A binder for the twitching motility protein PilT faces a mixed surface at this site, where hydrophobic side chains lie among acidic and basic ones. The chemical problem is to cover the oily parts without stranding a charge or a hydrogen-bonding group away from water.

The target sequence is: MKSIDTNILVRFLVGDDAAQAEIVRKTFERAERRGDSYFVCTAVVLELIWVLESVYELSGDEIRMSFEKMLQLPVLEFENRDIIAKLVESDRRHILDLPDLLIGLNAKIHGCDTTLTFDKKASGSTLFELLH

The starting design, a helical minibinder of 69 residues, is: QMSVKEFLRDLFLDQASKLLGVSKEELKKKIPPSDELYYYANRVLKYKDDPEFQKEFKRAVKKMIKRNQ

Predicted complex (target, then binder):
């Protein structure tokens, strides 16, 4: 099984380069026919959220919807599907942006009580704790 | 579960439904899969707010519907 980097998913979702978007689509379709999948690590998920938000100006709801759809693709093997499901299901009025939510959730899944931060806004979430 | 083609078609139909004000289910019946559909599916998220893209996209969707009648 091979992994894919953020740029592959960006070309698949937003198609800035028509030729590369078609290459990615056909690559995924060939893998689908073989019953193969591509690994998507949590670092790539975080980077993808940043790119979609900062470069393509997608809203949190649009990003959640994109991940909800990607969770249904057998060709994508996410490192931790439960983290992504929690991002998709998170309250849209939540005080954490999606990158911070991912960071806090990932720490919890690895057995941490909280994640320390200097960000007073983030520390309003139970996932974070203000460092004094 | 969703195939790669179903994924792209679903992206396309979400945006087409929003712009035309027609239900996704109704559009699904009228617009079969095609390479032209996948071309637009890859662009709808980036250009969703671009007025020139919106005009081109609406024209393309209407053409696809007419071609299938």
């Amino acid at each position: 099984m091979k992994s894919i980097d953020t740029n592959i998913l960006v070309r698949f979702l937003v198609g800035d380069d028509a030729a590369q978007a078609e290459i990615v689509r056909k690559t995924f379709e060939r893998a689908e026919r073989r019953g193969d999948s591509y690994f998507v690590c949590t670092a790539v998920v975080l980077e993808l959220i940043w790119v979609l938000e900062s470069v393509y100006e997608l809203s949190g709801d649009e990003i959640r919807m994109s991940f909800e759809k990607m969770l249904q693709l057998p060709v994508l093997e996410f490192e931790n599907r439960d983290i992504i499901a929690k991002l998709v299901e998170s309250d849209r009025r939540h005080i954490l942006d999606l990158p911070d939510l991912l960071i806090g959730l990932n720490a919890k899944i690895h057995g941490c009580d909280t994640t320390l931060t200097f960000d007073k806004k983030a520390s309003g979430s139970t996932l974070f704790e203000l460092l004094h | 579960q969703m195939s790669v083609k179903e994924f792209l078609r679903d992206l396309f139909l979400d945006q087409a439904s929003k712009l035309l004000g027609v239900s996704k289910e109704e559009l699904k019946k009228k617009i079969p899969p095609s390479d032209e559909l996948y071309y637009y599916a890859n662009r709808v998220l980036k250009y969703k707010d671009d007025p020139e893209f919106q005009k081109e996209f609406k024209r393309a969707v209407k053409k696809m519907i007419k071609r299938n009648q």

All structures and outcomes here are computed, not measured, and each gain or loss in binding is a model's prediction about the interface. Every change is made in the binder, and each candidate is built on the best design so far and compared with it.

## Candidate 1: K62E

K62, in the binder's fourth helix, has no stable contact with the target. Reversing its charge leaves the modelled interaction about the same. The glutamate finds no partner either, which probably explains the indifference, and the starting design stays.

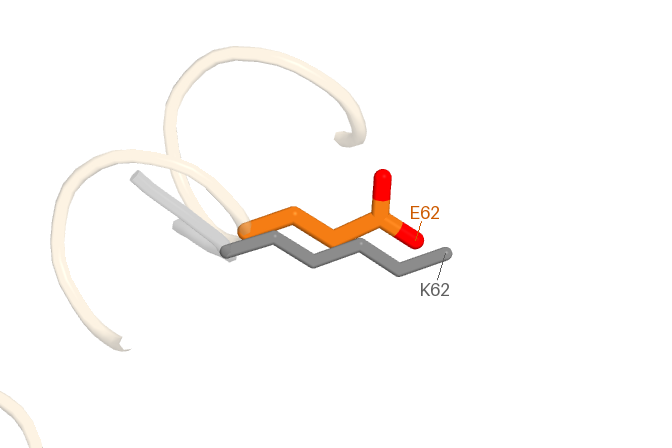
K62E, with no target residue near enough to draw; close-ups show old side chains in gray, new ones in orange and target residues in blue. Throughout, dashed lines are the polar contacts of just the one model drawn; a bond that most other predictions lack is treated as absent in the text.

## Candidate 2: S3I and D10Y

The binder's S3, in the opening loop, grazes target E32 and L73, while D10, in the first helix, forms a salt bridge with target K69. Replacing both is strongly disfavored by the calculation. No reliable binding pose emerges, so new contacts cannot be described. Losing the charge pair is a plausible cause, but this candidate cannot separate the two changes, and both are dropped.

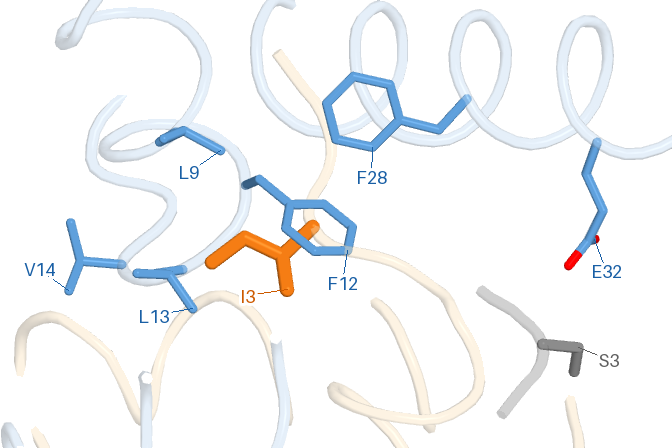
S3I, overlaid on the earlier design's pose, with target F12, F28 and E32 among the residues drawn.

## Candidate 3: L8Y

L8, in the binder's first helix, rests against target F12 and R25. With tyrosine here, the modelled interaction gets stronger. Y8 keeps both contacts and adds a hydrogen bond to the backbone of target F12. Its ring likely supplies the packing while its hydroxyl reaches a polar group that leucine cannot satisfy. L8Y is carried forward.

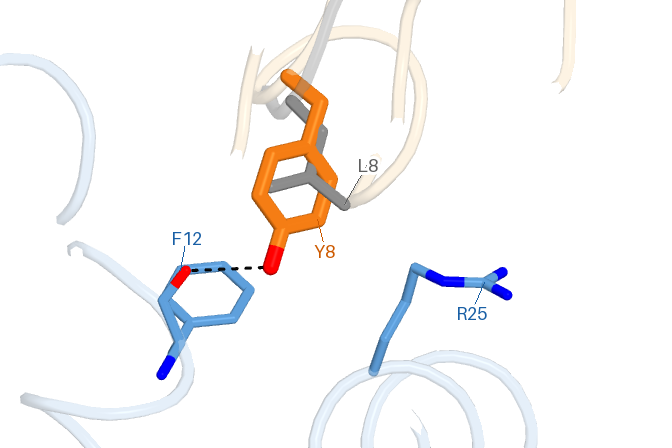
L8Y beside target F12 and R25.

## Candidate 4: Y8L and Q15F

Here the binder's Y8, which touches target F12 and R25, returns to leucine, and Q15, a first-helix residue without a lasting contact, becomes phenylalanine. The calculation disfavors the pair. L8 holds only target R25, and F15 gains nothing. The missing backbone hydrogen bond is a likely cost, although the two effects are mixed. Neither change is kept.

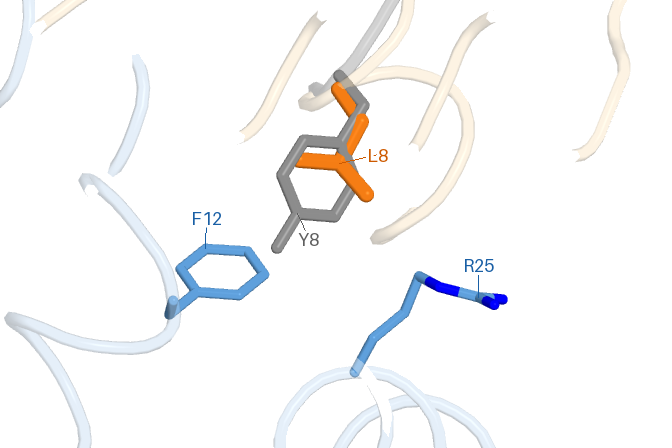
Y8L with target F12 and R25.

## Candidate 5: R43E

R43, in the binder's third helix, only brushes target A18. The modelled interaction gets weaker with glutamate. E43 has no steady partner, and the backbone hydrogen bond between neighboring binder N42 and target G15 disappears. The effect may be indirect, since the contacts at position 43 itself do not explain it. R43 stays.

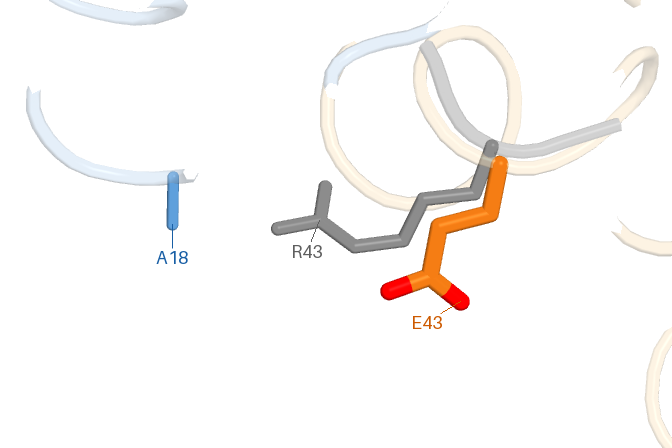
R43E near target A18.

## Candidate 6: Y38F

In the best design so far, the third-helix residue Y38 makes no persistent target contact. Removing its hydroxyl is favored by the calculation. F38 lies against target A21, E22 and R25, and binder D35 gains a salt bridge to that arginine. A plain ring probably settles more easily on the alanine and the carbon stems of the charged residues, with no hydroxyl to accommodate. Y38F is adopted.

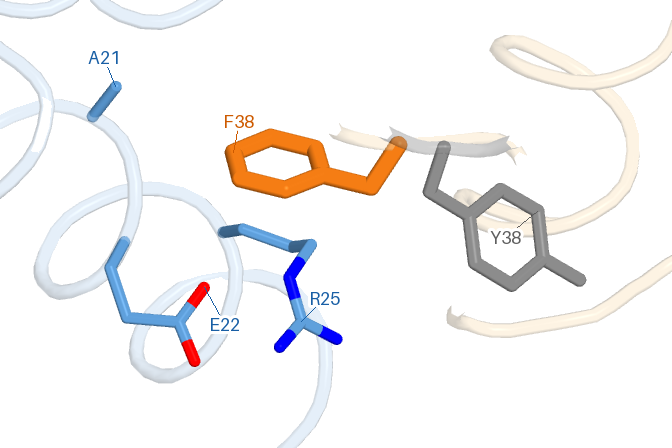
Y38F with target A21, E22 and R25.

## Candidate 7: L11I and L37M

The binder's L11, in the first helix, touches target M65 and K69, whereas L37, in the third, has no regular partner. Together, the changes weaken the modelled interaction. I11 retains only target K69, and M37 contacts nothing steadily. The bridge from binder D35 to target R25 is lost, as is the contact of binder F38 with target A21. Either change could be responsible, and the pair is set aside.

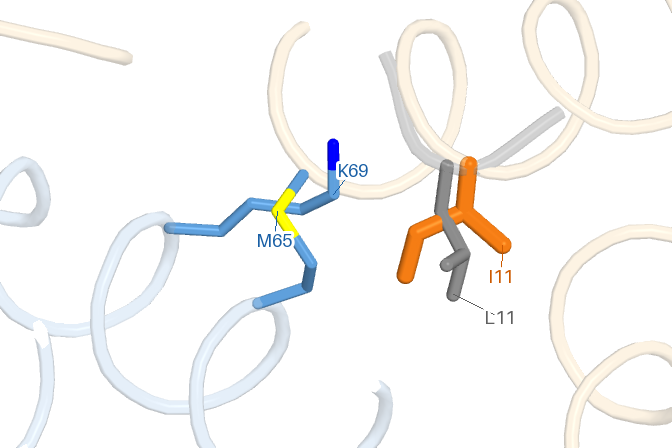
L11I next to target M65 and K69.

## Candidate 8: L11I and L45Y

Binder L11, against target M65 and K69, again becomes isoleucine. This time the accompanying change is at L45, a third-helix residue touching target L13 and L58. The calculation favors this combination.

I11 again contacts only target K69. Y45 spreads across target L13, V14, L58 and S66, hydrogen-bonding to the serine, and binder N42 gains a hydrogen bond to the backbone of target L13. Tyrosine seems well matched to a hydrophobic patch with a polar rim, but neither change is tested alone, so the gain belongs to the pair. Both are carried forward.

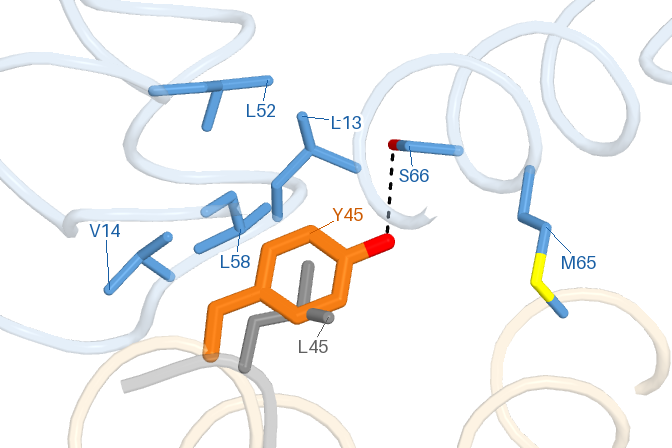
L45Y among target L13, V14, L58 and S66.

## Candidate 9: D10Y

The binder's D10 both leans on target K69 and pairs with its charge. Tyrosine makes the modelled interaction much weaker. Y10 touches target M65 and K69, but its salt bridge is gone, along with the one from binder D14 to the same lysine. Extra packing apparently cannot replace charge pairing here. This change alone could account for the result of candidate 2, though S3I may also have contributed. D10 stays.

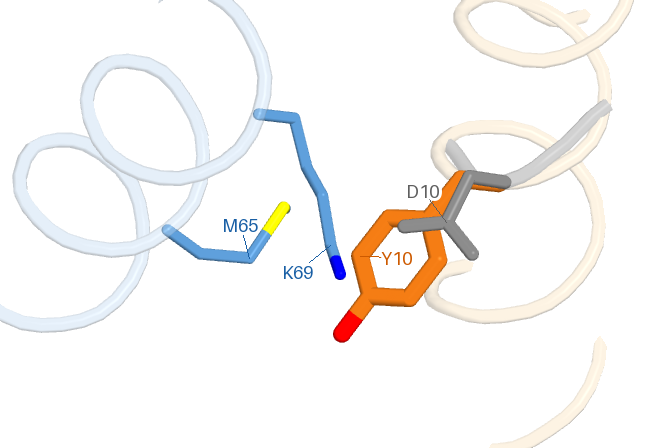
D10Y with target M65 and K69.

## Candidate 10: Y8L

Binder Y8, which packs against target F12 and R25 and bonds to the F12 backbone, now reverts to leucine on its own. The reversal is disfavored by the calculation. L8 touches both residues but cannot make the hydrogen bond. This mirrors candidate 3 and supports the inference that the hydroxyl matters, though the larger ring may help too. Y8 is retained.

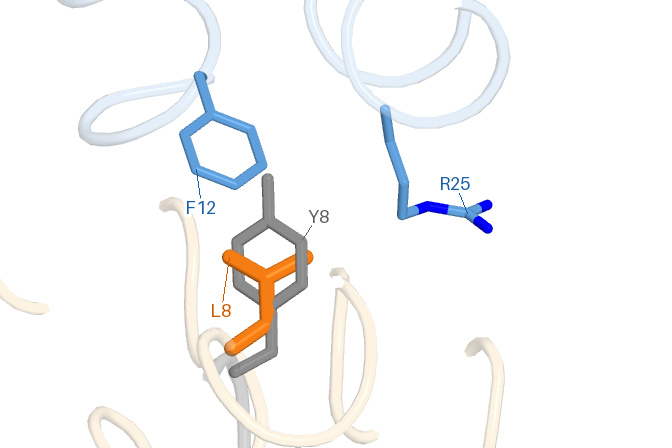
Y8L against target F12 and R25.

## Candidate 11: Q1G

Q1, at the binder's amino terminus, rests on target P74. Removing its side chain makes no clear difference to the modelled interaction. G1 only skims target Q72 and P74, suggesting that this peripheral contact contributes little. The best design so far keeps Q1.

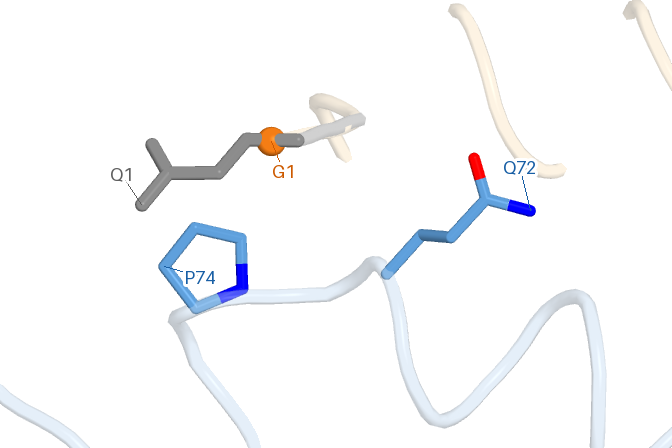
Q1G near target Q72 and P74.

## Candidate 12: M2L

M2, in the binder's opening loop, lies against target Q72, and their backbones share a hydrogen bond. The calculation is essentially indifferent to leucine. L2 preserves both contacts, as is reasonable for a similarly sized hydrophobic residue and a bond made by the main chain. M2 remains.

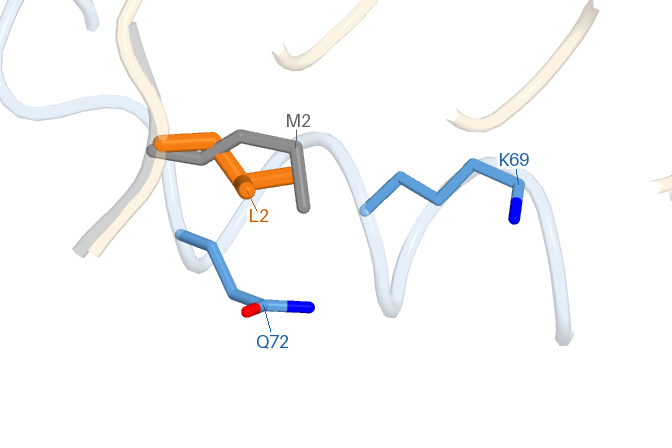
M2L with target K69 and Q72.

## Candidate 13: F38L

The binder's F38 covers target A21 and R25. When leucine takes its place, the modelled interaction gets weaker. L38 reaches only the arginine, and binder D35 loses its salt bridge there. The smaller, branched side chain probably covers this surface less well than a flat ring, and F38 is kept.

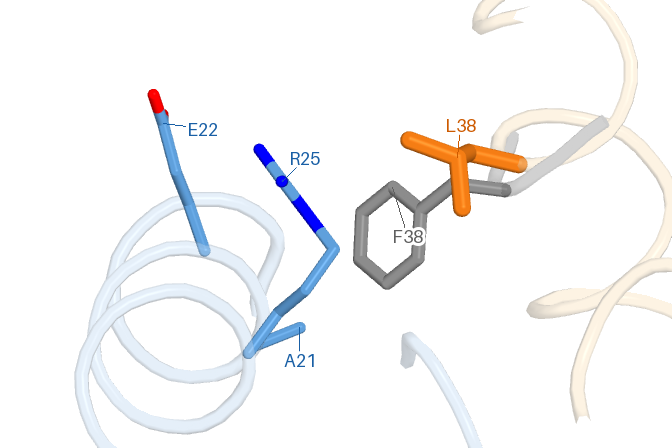
F38L beside target A21, E22 and R25.

## Candidate 14: S3D and F7L

Binder S3 lightly touches target E32 and L73. F7, in the first helix, is surrounded by target F12, L13, K69, M70 and L73. The double change is heavily disfavored by the calculation. D3 brings a negative charge close to target E32, while L7 loses target L13 and M70. Repulsion and an underfilled hydrophobic pocket are both plausible, and their shares cannot be separated. Both changes are discarded.

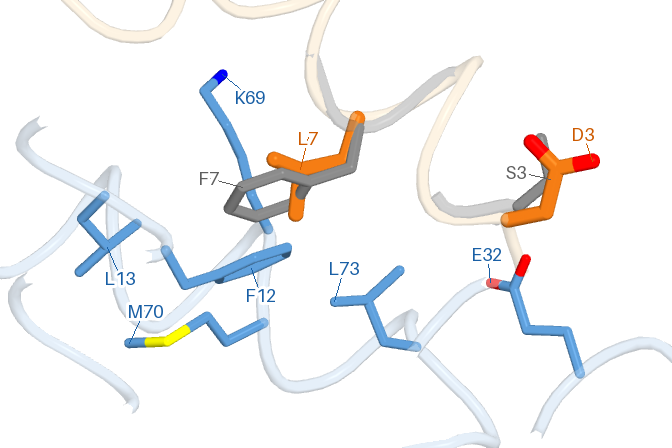
F7L and S3D with target F12, L13, E32, K69, M70 and L73.

## Candidate 15: D10W and F38Y

The binder's D10 pairs with target K69, and F38 sits on target A21 and R25. With both replaced, the modelled interaction becomes far weaker. W10 touches target M65, S66 and K69, but the salt bridges from binder positions 10 and 14 vanish. Y38 hydrogen-bonds to target E29 and loses target A21. Earlier single changes suggest that both contribute, and neither is kept.

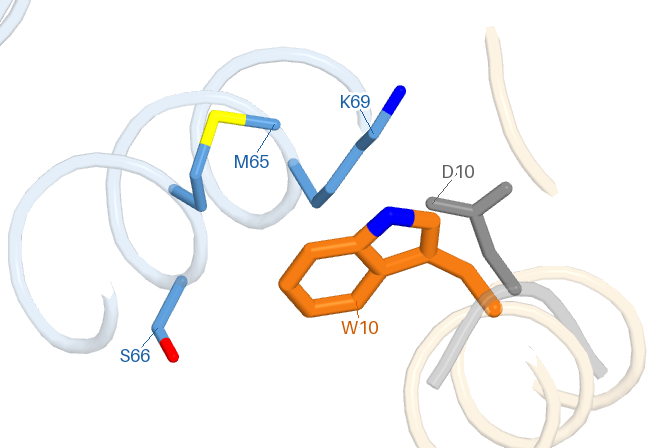
D10W with target M65, S66 and K69.

## Candidate 16: I11Y

Binder I11 touches target K69. Tyrosine in its place is sharply disfavored by the calculation. Y11 keeps that contact and hydrogen-bonds to target S66, but binder Y45 loses target L13, and binder N42 loses target L13 and V14. The bulky ring may crowd the third helix out of position, costing more than the new bond returns. I11 stays.

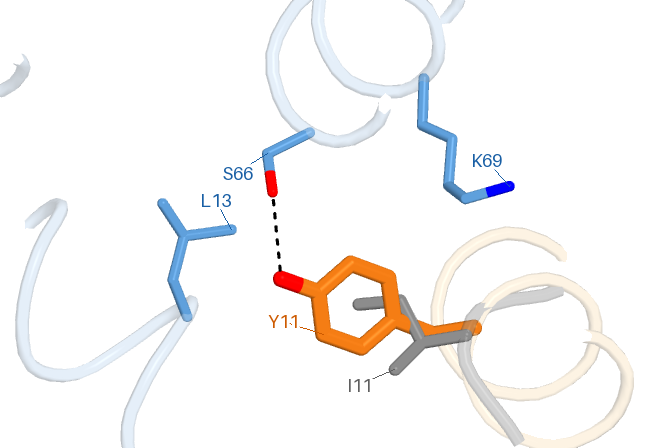
I11Y with target L13, S66 and K69.

The best design overall is candidate 8, which carries L8Y, L11I, Y38F and L45Y. Its modelled interaction is far stronger than that of the starting design, and its interface is predicted with confidence.

Its sequence is: QMSVKEFYRDIFLDQASKLLGVSKEELKKKIPPSDELFYYANRVYKYKDDPEFQKEFKRAVKKMIKRNQ

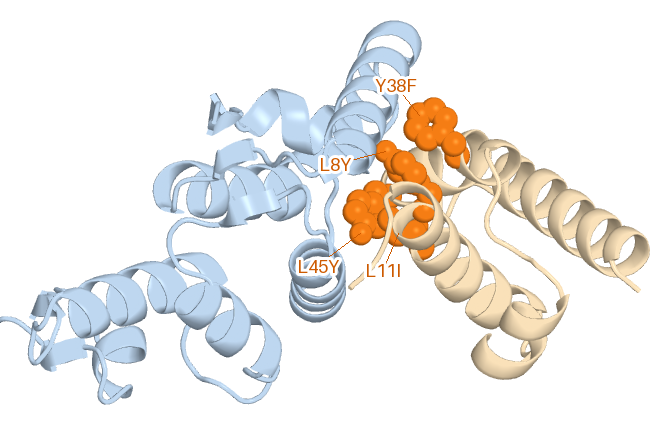
The final complex, with the target in pale blue, the binder in pale orange and side chains that differ from the start as orange spheres.

The predictions favor a binder whose first and third helices carry the interface, with aromatic rings matched to their surroundings. Position 8 prefers tyrosine, which can bond to the backbone of target F12, while position 38 prefers phenylalanine against target A21 and R25. Phenylalanine at 7 fills the hydrophobic pocket, and tyrosine at 45 spans target L13, V14, L58 and S66, although the evidence for both comes from paired changes.

Around these rings, the favored design has aspartates at 10 and 14 facing target K69, a modest aliphatic residue at 11, N42 bonding to the target backbone, and K46 and K48 pairing with target D16 and E62. Binder positions 1, 2 and 62 tolerate the changes tried. The calculations argue against aromatic residues at 10 or 11, leucine at 8 or 38 and glutamate at 43, and less certainly against an acid at 3 beside target E32. An added contact appears to help only when the existing charge pairs and neighboring packing largely survive.